Reading a binding surface: a small helical protein on a MoaD family protein

The binder covers one face of its target where a sheet of strands lies exposed. The middle of this face is greasy, its edges carry lysines and arginines, and nearby loops add polar and acidic groups. The target is a MoaD family protein from the TACK group; proteins of this family are typically small sulfur carriers with a ubiquitin-like fold. The structures and the direction of every binding change described here come from computation, and no measurement has confirmed them.

Target sequence: MRVKVKTFATLRDITGGIIHDIEVRDGSKLRDVLEEVFNLYPDLRDEVLDDEGSLKSGYRLLVNGREATHIGGFDLEVKDGDVIALFPPVAGG

Starting binder sequence: MDVEKLSPKEAIKEIRKVFKAILKKGKYTKEEVELIFDLIERLYAAGLFSTGTNYANYLAKVARLNQ

The two are predicted to dock like this:
Amino acid sequence: MRVKVKTFATLRDITGGIIHDIEVRDGSKLRDVLEEVFNLYPDLRDEVLDDEGSLKSGYRLLVNGREATHIGGFDLEVKDGDVIALFPPVAGG
Amino acid sequence: MDVEKLSPKEAIKEIRKVFKAILKKGKYTKEEVELIFDLIERLYAAGLFSTGTNYANYLAKVARLNQ
């Protein structure tokens, strides 16, 4: 199955684009999708994950518009055609 | 559509059009979510971070209500 991963703002500078099609096996989890993206763009892993492998504070991870942390986090089972969005912290503190 | 070629005003018009259609039919598709995210990035590229974030927050509300 195939899912779409979008990186926003400064994260786009790392990935080179706003859409990335990721092929994963049926029954894959959000973590499996993210690992494929991080294998393609290792600097993205260091930007968005802390040393413990958790999403850094202020980053947002949405699946079909919903906050991933509210619907299973990295253990969320993804479905064919899911749209996954990764946002950096909003500047302007 | 080629979102990268839209002006910021055109991007806002398009995102409002997409949300209007979603509200009218009471549901949304993954293709509509993808388009909304493309339009939000266009707003971010123009420096309109608060505007883009407000639309992302609105999408999260719509997604929660529609399950």

On the target, Phe8, Leu62, Val83, Ala85 and Phe87 form the greasy centre. Lys4 and Lys6 lie beside it, Arg12 and Arg60 sit further out, and the loops contribute Asn64 to Arg66 and Asp80 to Asp82. The binder, a minibinder of 67 residues, meets this surface mostly with its second helix. There Phe37 covers the greasy centre, Glu34 and Asp38 pair with Lys4 and Lys6, and Lys30 reaches Asp82. The third helix adds Ala56 against Phe87, Asn57 hydrogen-bonded to Arg60, and Leu59 and Ala63 near Gly65. Each design below carries two edits to the parent sequence, which is the best design so far.

The first design changes phenylalanine 37 to asparagine and alanine 56 to lysine. Predicted binding is much weaker, and the parent sequence stands. Phe37 lies against Lys6, Phe8, Leu62, Val83, Ala85 and Phe87 of the target, and Ala56 touches Phe87. The variant has no reliable predicted placement, so its new contacts are unknown. A likely reason is that both edits put polar groups where the target is greasy.

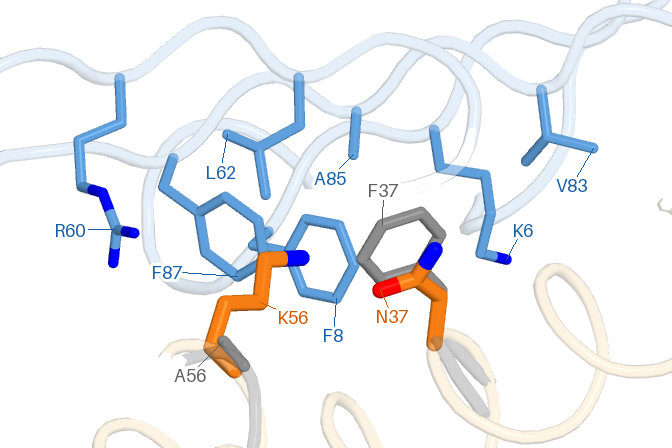
Phenylalanine 37 to asparagine and alanine 56 to lysine, laid onto the parent's pose, near target residues Phe8, Leu62, Val83 and Phe87. These views use one predicted model apiece and draw its polar contacts as dashes; the text counts only contacts that most of the models share.

Next, lysine 30 becomes tyrosine and aspartate 38 becomes valine. This design is predicted to weaken binding greatly and is not kept. In the parent, Lys30 forms a salt bridge with the target's Asp82 and a hydrogen bond to the backbone of Asp80, while Asp38 forms a salt bridge with Lys6. Neither replacement carries a charge, which probably costs both pairings, though the model settles on no dependable pose.

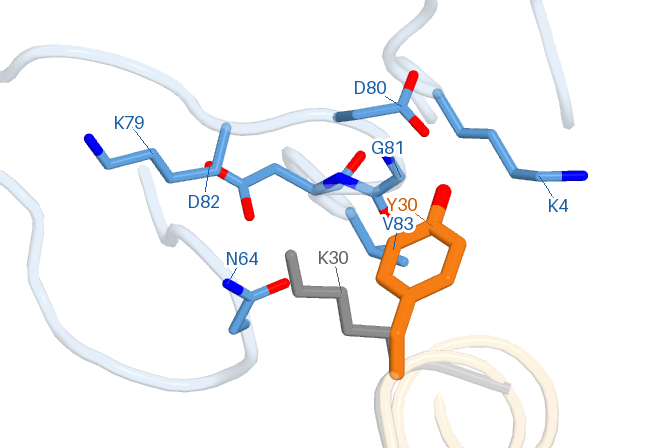
Lysine 30 to tyrosine, laid onto the parent's pose, near target residues Asn64, Asp80, Gly81 and Asp82.

The same lysine 30 to tyrosine edit returns, now with alanine 60 to histidine on the third helix. Again there is a large predicted loss, and the parent sequence is unchanged. Ala60 makes only slight contact with the target's Gly65, so the lost charge at position 30 may matter more, but the pair does not separate the two effects. Here too the variant's pose is uncertain.

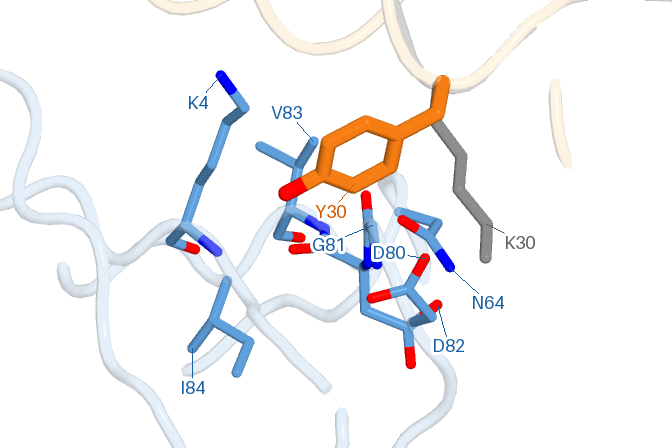
Lysine 30 to tyrosine in the second pairing, laid onto the parent's pose, near target residues Asp80, Asp82 and Val83.

Glutamate 41 to aspartate is then combined with alanine 56 to valine. Predicted binding is much stronger, and both edits are carried forward. Glu41 touches Phe8, Arg12 and Ile18 of the target and hydrogen-bonds to the backbone of Ala9. Asp41 gives up that hydrogen bond but forms a salt bridge with Arg12, while Val56 still rests on Phe87. The new charge pairing may help, as may the larger greasy side chain at 56; their shares are unknown.

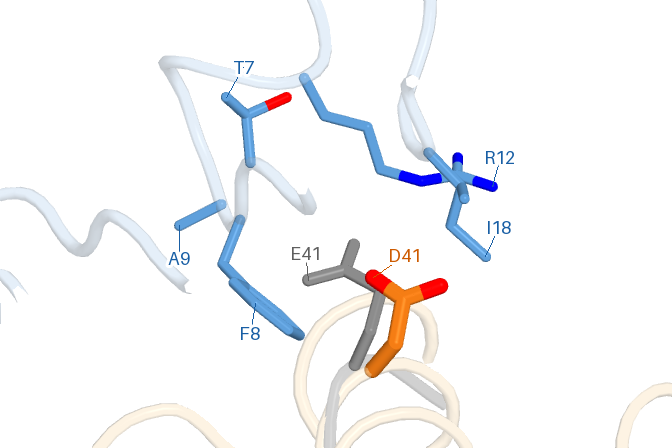
Glutamate 41 to aspartate, near target residues Phe8, Ala9, Arg12 and Ile18.

On the third helix, asparagine 57 is changed to tryptophan and leucine 59 to tyrosine. The result is a large predicted loss, and the edits are dropped. Asn57 hydrogen-bonds to the target's Arg60, and Leu59 lies against Gly65. Two bulky aromatic rings may be too large for these places, but without a trustworthy pose this remains a guess.

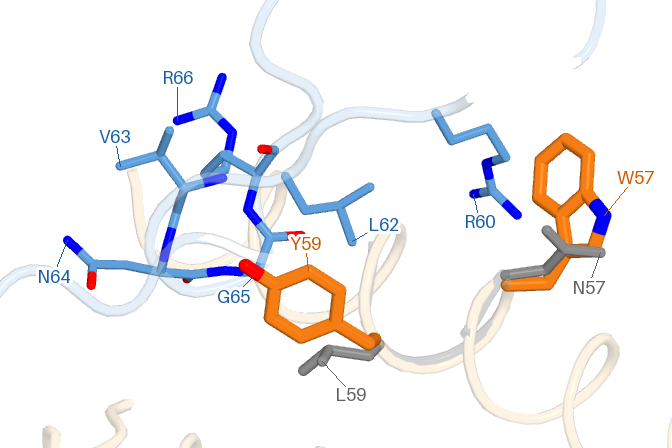
Asparagine 57 to tryptophan and leucine 59 to tyrosine, laid onto the parent's pose, near target residues Arg60, Asn64, Gly65 and Arg66.

Tyrosine 28 to isoleucine, in the loop before the second helix, is paired with phenylalanine 37 to leucine. Predicted binding is much stronger, and both edits join the parent sequence. Tyr28 had a hydrogen bond to the backbone of the target's Asn64; Ile28 has no lasting contact. Leu37 keeps Lys6, Phe8 and Ala85 but loses Leu62, Val83 and Phe87, while the binder's Glu34 gains contact with Val83. The contacts, fewer overall, do not explain the gain.

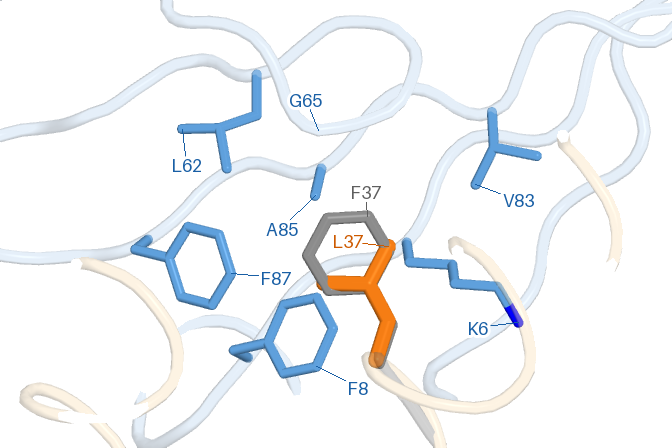
Phenylalanine 37 to leucine, near target residues Lys6, Phe8, Leu62, Val83, Ala85 and Phe87.

Two small trims follow: tyrosine 44 to phenylalanine, and alanine 63 to glycine. This design is predicted to weaken binding, so the parent sequence remains. Phe44 touches the same target residues as Tyr44, Phe8 and Phe87. Gly63 keeps only a faint contact with Gly65 and Arg66, where Ala63 had rested firmly, so the missing methyl group may contribute to the loss.

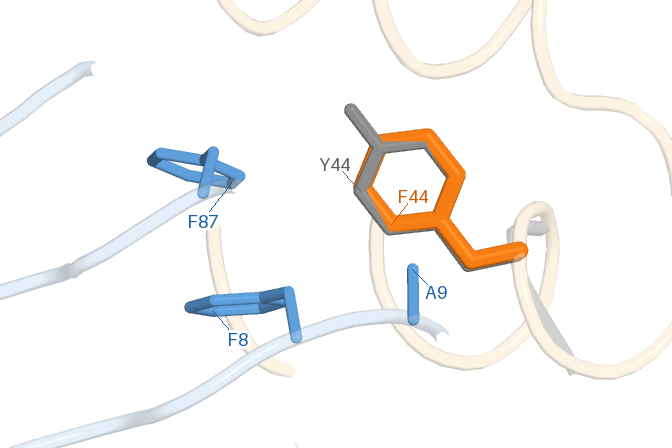
Tyrosine 44 to phenylalanine, near target residues Phe8, Ala9 and Phe87.

Glutamate 34 to proline is tried with leucine 37 to valine. Predicted binding is much weaker, and neither edit is kept. Glu34 forms salt bridges with Lys4 and Lys6 of the target and also touches Val83; Leu37 covers Lys6, Phe8 and Ala85. Proline has no charge to offer the lysines and generally fits poorly within a helix, a probable reason for the loss. The model gives no firm position for the variant.

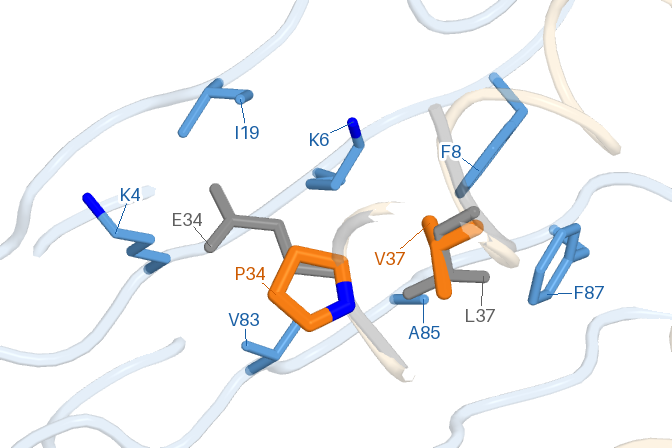
Glutamate 34 to proline and leucine 37 to valine, laid onto the parent's pose, near target residues Lys4, Lys6, Phe8, Val83 and Ala85.

Now glutamate 34 becomes glutamine and aspartate 38 becomes arginine. There is a predicted loss of binding, and the parent sequence is retained. Gln34 still touches Lys4 and Val83 and adds Ile19, but both salt bridges of Glu34 are gone. Arg38 also touches Ile19 and no longer pairs with Lys6. Asp41 picks up a salt bridge with Lys6, yet the binder has less negative charge facing the target's lysines, which may explain the result.

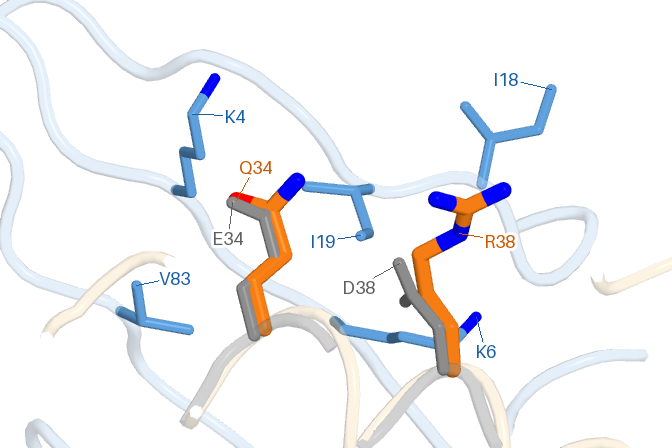
Glutamate 34 to glutamine and aspartate 38 to arginine, near target residues Lys4, Lys6, Ile19 and Val83.

Phenylalanine 49 to tryptophan and leucine 59 to methionine both swap one greasy residue for another on the third helix. Predicted binding is weaker, and the swaps are set aside. Phe49 only grazes the target's Ala9 and Ala91, whereas Trp49 sits more firmly on Ala9. Met59 stays against Gly65, which Val33 now touches as well. These contacts give no clear reason for the loss.

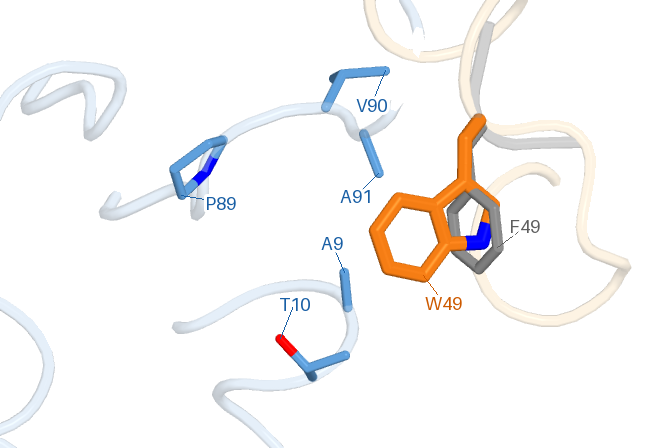
Phenylalanine 49 to tryptophan, near target residues Ala9, Val90 and Ala91.

Lysine 30 to leucine is joined by arginine 64 to aspartate. This pair is also predicted to weaken binding, and the parent sequence carries on. Leu30 rests on Asn64 and Val83 of the target but loses the salt bridge with Asp82 and the hydrogen bond to the backbone of Asp80. Asp64 gains a salt bridge with Arg66 and a hydrogen bond to His70. On balance, those gains may not repay the lost pairing at position 30.

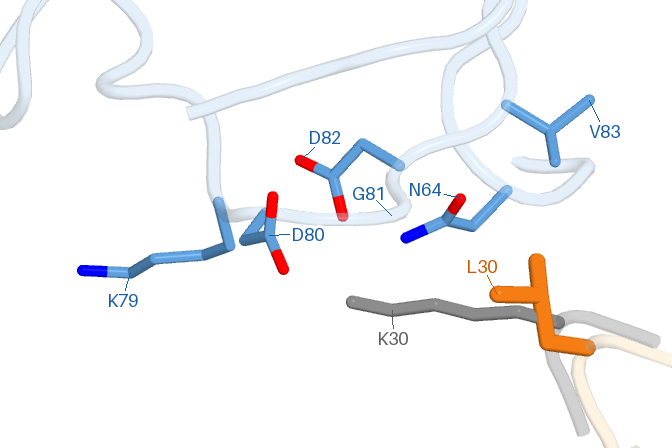
Lysine 30 to leucine, near target residues Asn64, Asp80, Gly81, Asp82 and Val83.

Valine 33 to tyrosine and glutamate 34 to aspartate alter neighbours on the second helix. A large predicted loss follows, and both are rejected. Tyr33 gains hydrogen bonds to the backbone of Leu62, Val83 and Ala85 and touches more of the target than Val33 did. The whole pose shifts, however: Asp34 loses both lysine salt bridges and only brushes Val83, and Lys30 loses its salt bridge with Asp82. The shorter acid at 34 may no longer reach the lysines.

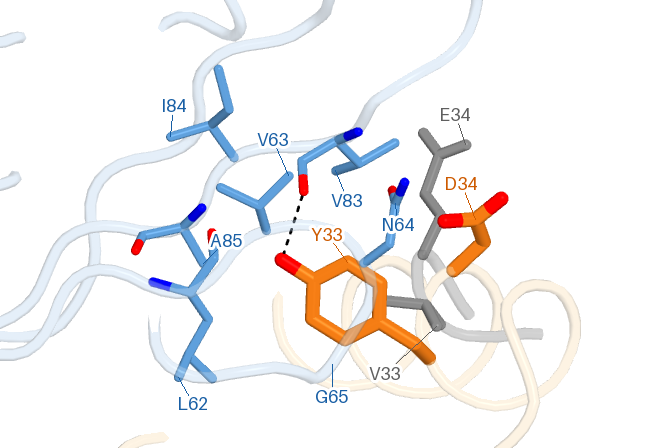
Valine 33 to tyrosine and glutamate 34 to aspartate, near target residues Leu62, Asn64, Gly65, Val83 and Ala85.

Glutamate 34 to leucine comes with phenylalanine 49 to glutamine. Predicted binding is weaker, and the parent sequence holds. Leu34 still lies against Lys4 and Val83 but cannot form the salt bridges with Lys4 and Lys6, a plausible reason for the loss. Gln49, like Phe49, makes only light contact, now with Val90.

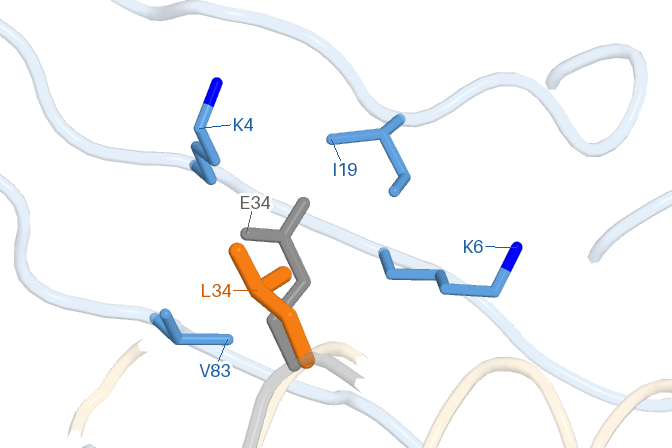
Glutamate 34 to leucine, near target residues Lys4, Lys6, Ile19 and Val83.

Aspartate 41 to serine is tested with alanine 63 to glycine, an edit seen before. The design is predicted to weaken binding and goes no further. Ser41 keeps Phe8 but loses Arg12, salt bridge included, and Ile18. Gly63 again has little hold on Gly65 and Arg66. Loss of the charge at 41 probably contributes, though glycine may share the blame.

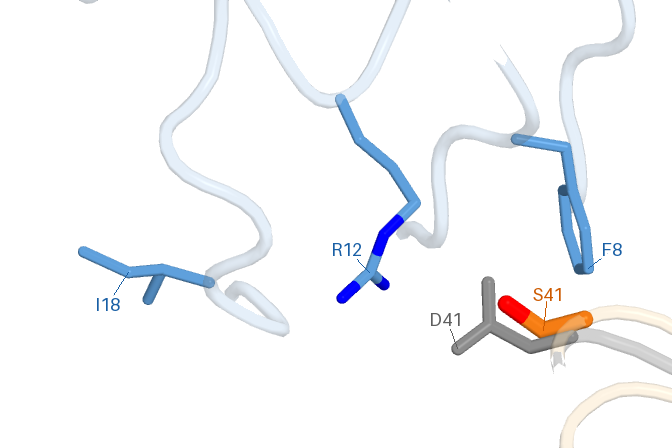
Aspartate 41 to serine, near target residues Phe8, Arg12 and Ile18.

Tryptophan replaces both glutamate 34 and leucine 37. Predicted binding is weaker, and the parent sequence is kept. The two rings touch more of the target than the old side chains: Trp34 reaches Val5 and Ile18, and Trp37 reaches Leu62, Gly65, Val83 and Ile84. Yet the lysine salt bridges are gone, and the binder's Arg64 now sits near the like-charged Arg66. Added greasy contact may not make up for lost charge pairing.

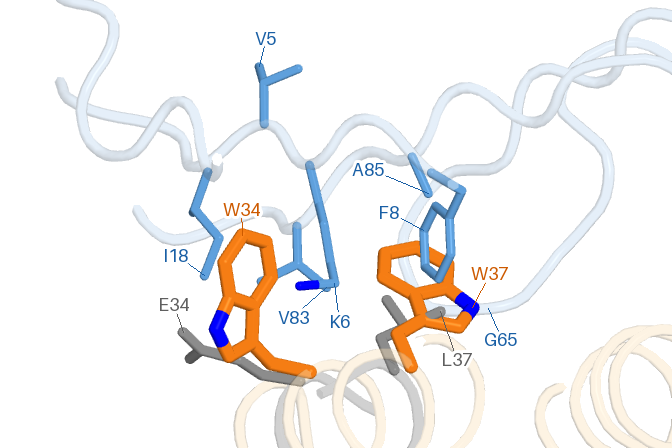
Glutamate 34 to tryptophan and leucine 37 to tryptophan, near target residues Val5, Lys6, Phe8, Val83 and Ala85.

Glutamate 34 to methionine is combined with valine 56 to alanine, which restores the starting residue at 56. Predicted binding is much weaker, and neither edit is adopted. Met34 touches Lys4, Ile19 and Val83 without the salt bridges. Ala56 still meets Phe87, though with a smaller side chain. Asp41 gains a salt bridge with Lys6, which evidently does not rescue the prediction; the lost charge at 34 is a likely factor.

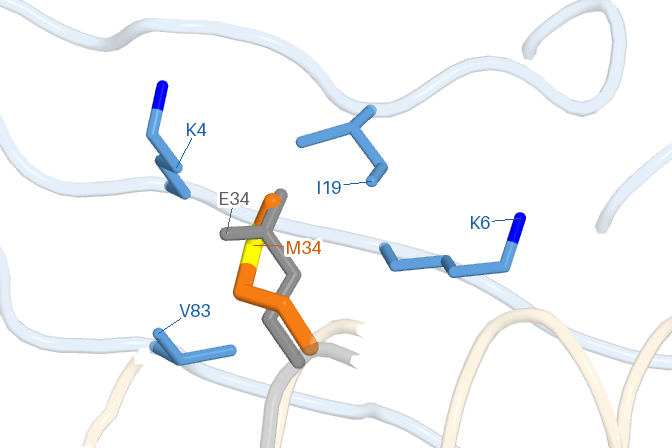
Glutamate 34 to methionine, near target residues Lys4, Lys6, Ile19 and Val83.

Valine 56 to tryptophan is paired with alanine 60 to tyrosine. Predicted binding is much weaker, and the parent sequence stays as it was. Trp56 reaches Arg60 and Leu62 as well as Phe87, and Tyr60 rests on Glu67, but the binder's Leu59 loses Gly65. Large rings here may disturb the fit of the third helix, even as they add contacts of their own.

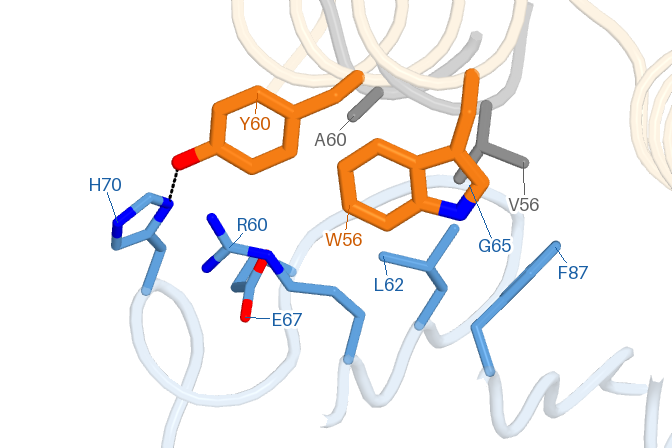
Valine 56 to tryptophan and alanine 60 to tyrosine, near target residues Arg60, Leu62, Gly65, Glu67 and Phe87.

The best design therefore carries isoleucine 28, leucine 37, aspartate 41 and valine 56, and its predicted binding is much stronger than that of the starting sequence.

Final binder sequence: MDVEKLSPKEAIKEIRKVFKAILKKGKITKEEVELILDLIDRLYAAGLFSTGTNYVNYLAKVARLNQ

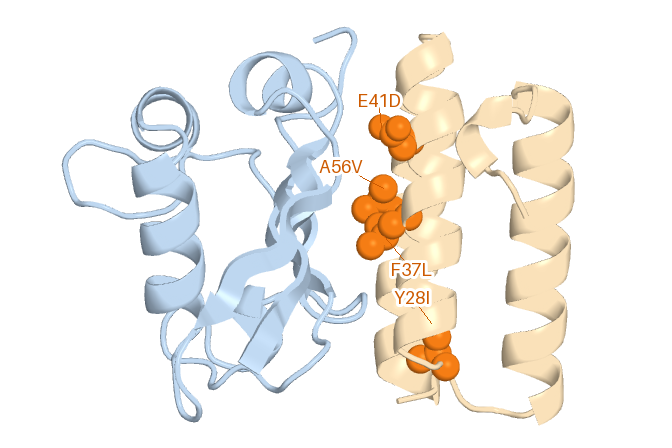
The whole final complex, with the target in pale blue, the binder in pale orange, and the side chains that differ from the start as orange spheres.

The predictions favor a binder whose second helix matches charge at the edges of this surface and greasy bulk at its centre. Position 34 wants glutamate for Lys4 and Lys6: proline, glutamine, aspartate, leucine, tryptophan and methionine all came in weaker designs. Position 30 wants lysine for Asp80 and Asp82, and 38 an acid for Lys6. At 41, aspartate pairs with Arg12 and is favored over serine and, within its pair, over glutamate. Position 37 wants a greasy side chain of middling size: leucine is in the best design, while asparagine, valine and tryptophan appear in losing pairs.

On the third helix, valine suits 56 against Phe87, asparagine 57 holds Arg60, and leucine 59 and alanine 63 fit close to Gly65. Avoid uncharged residues where salt bridges stand, polar ones over the greasy centre, and large rings on the third helix. More contacts do not guarantee stronger predicted binding. Because edits always came in pairs, each of these preferences is a lead rather than a proven effect of one residue.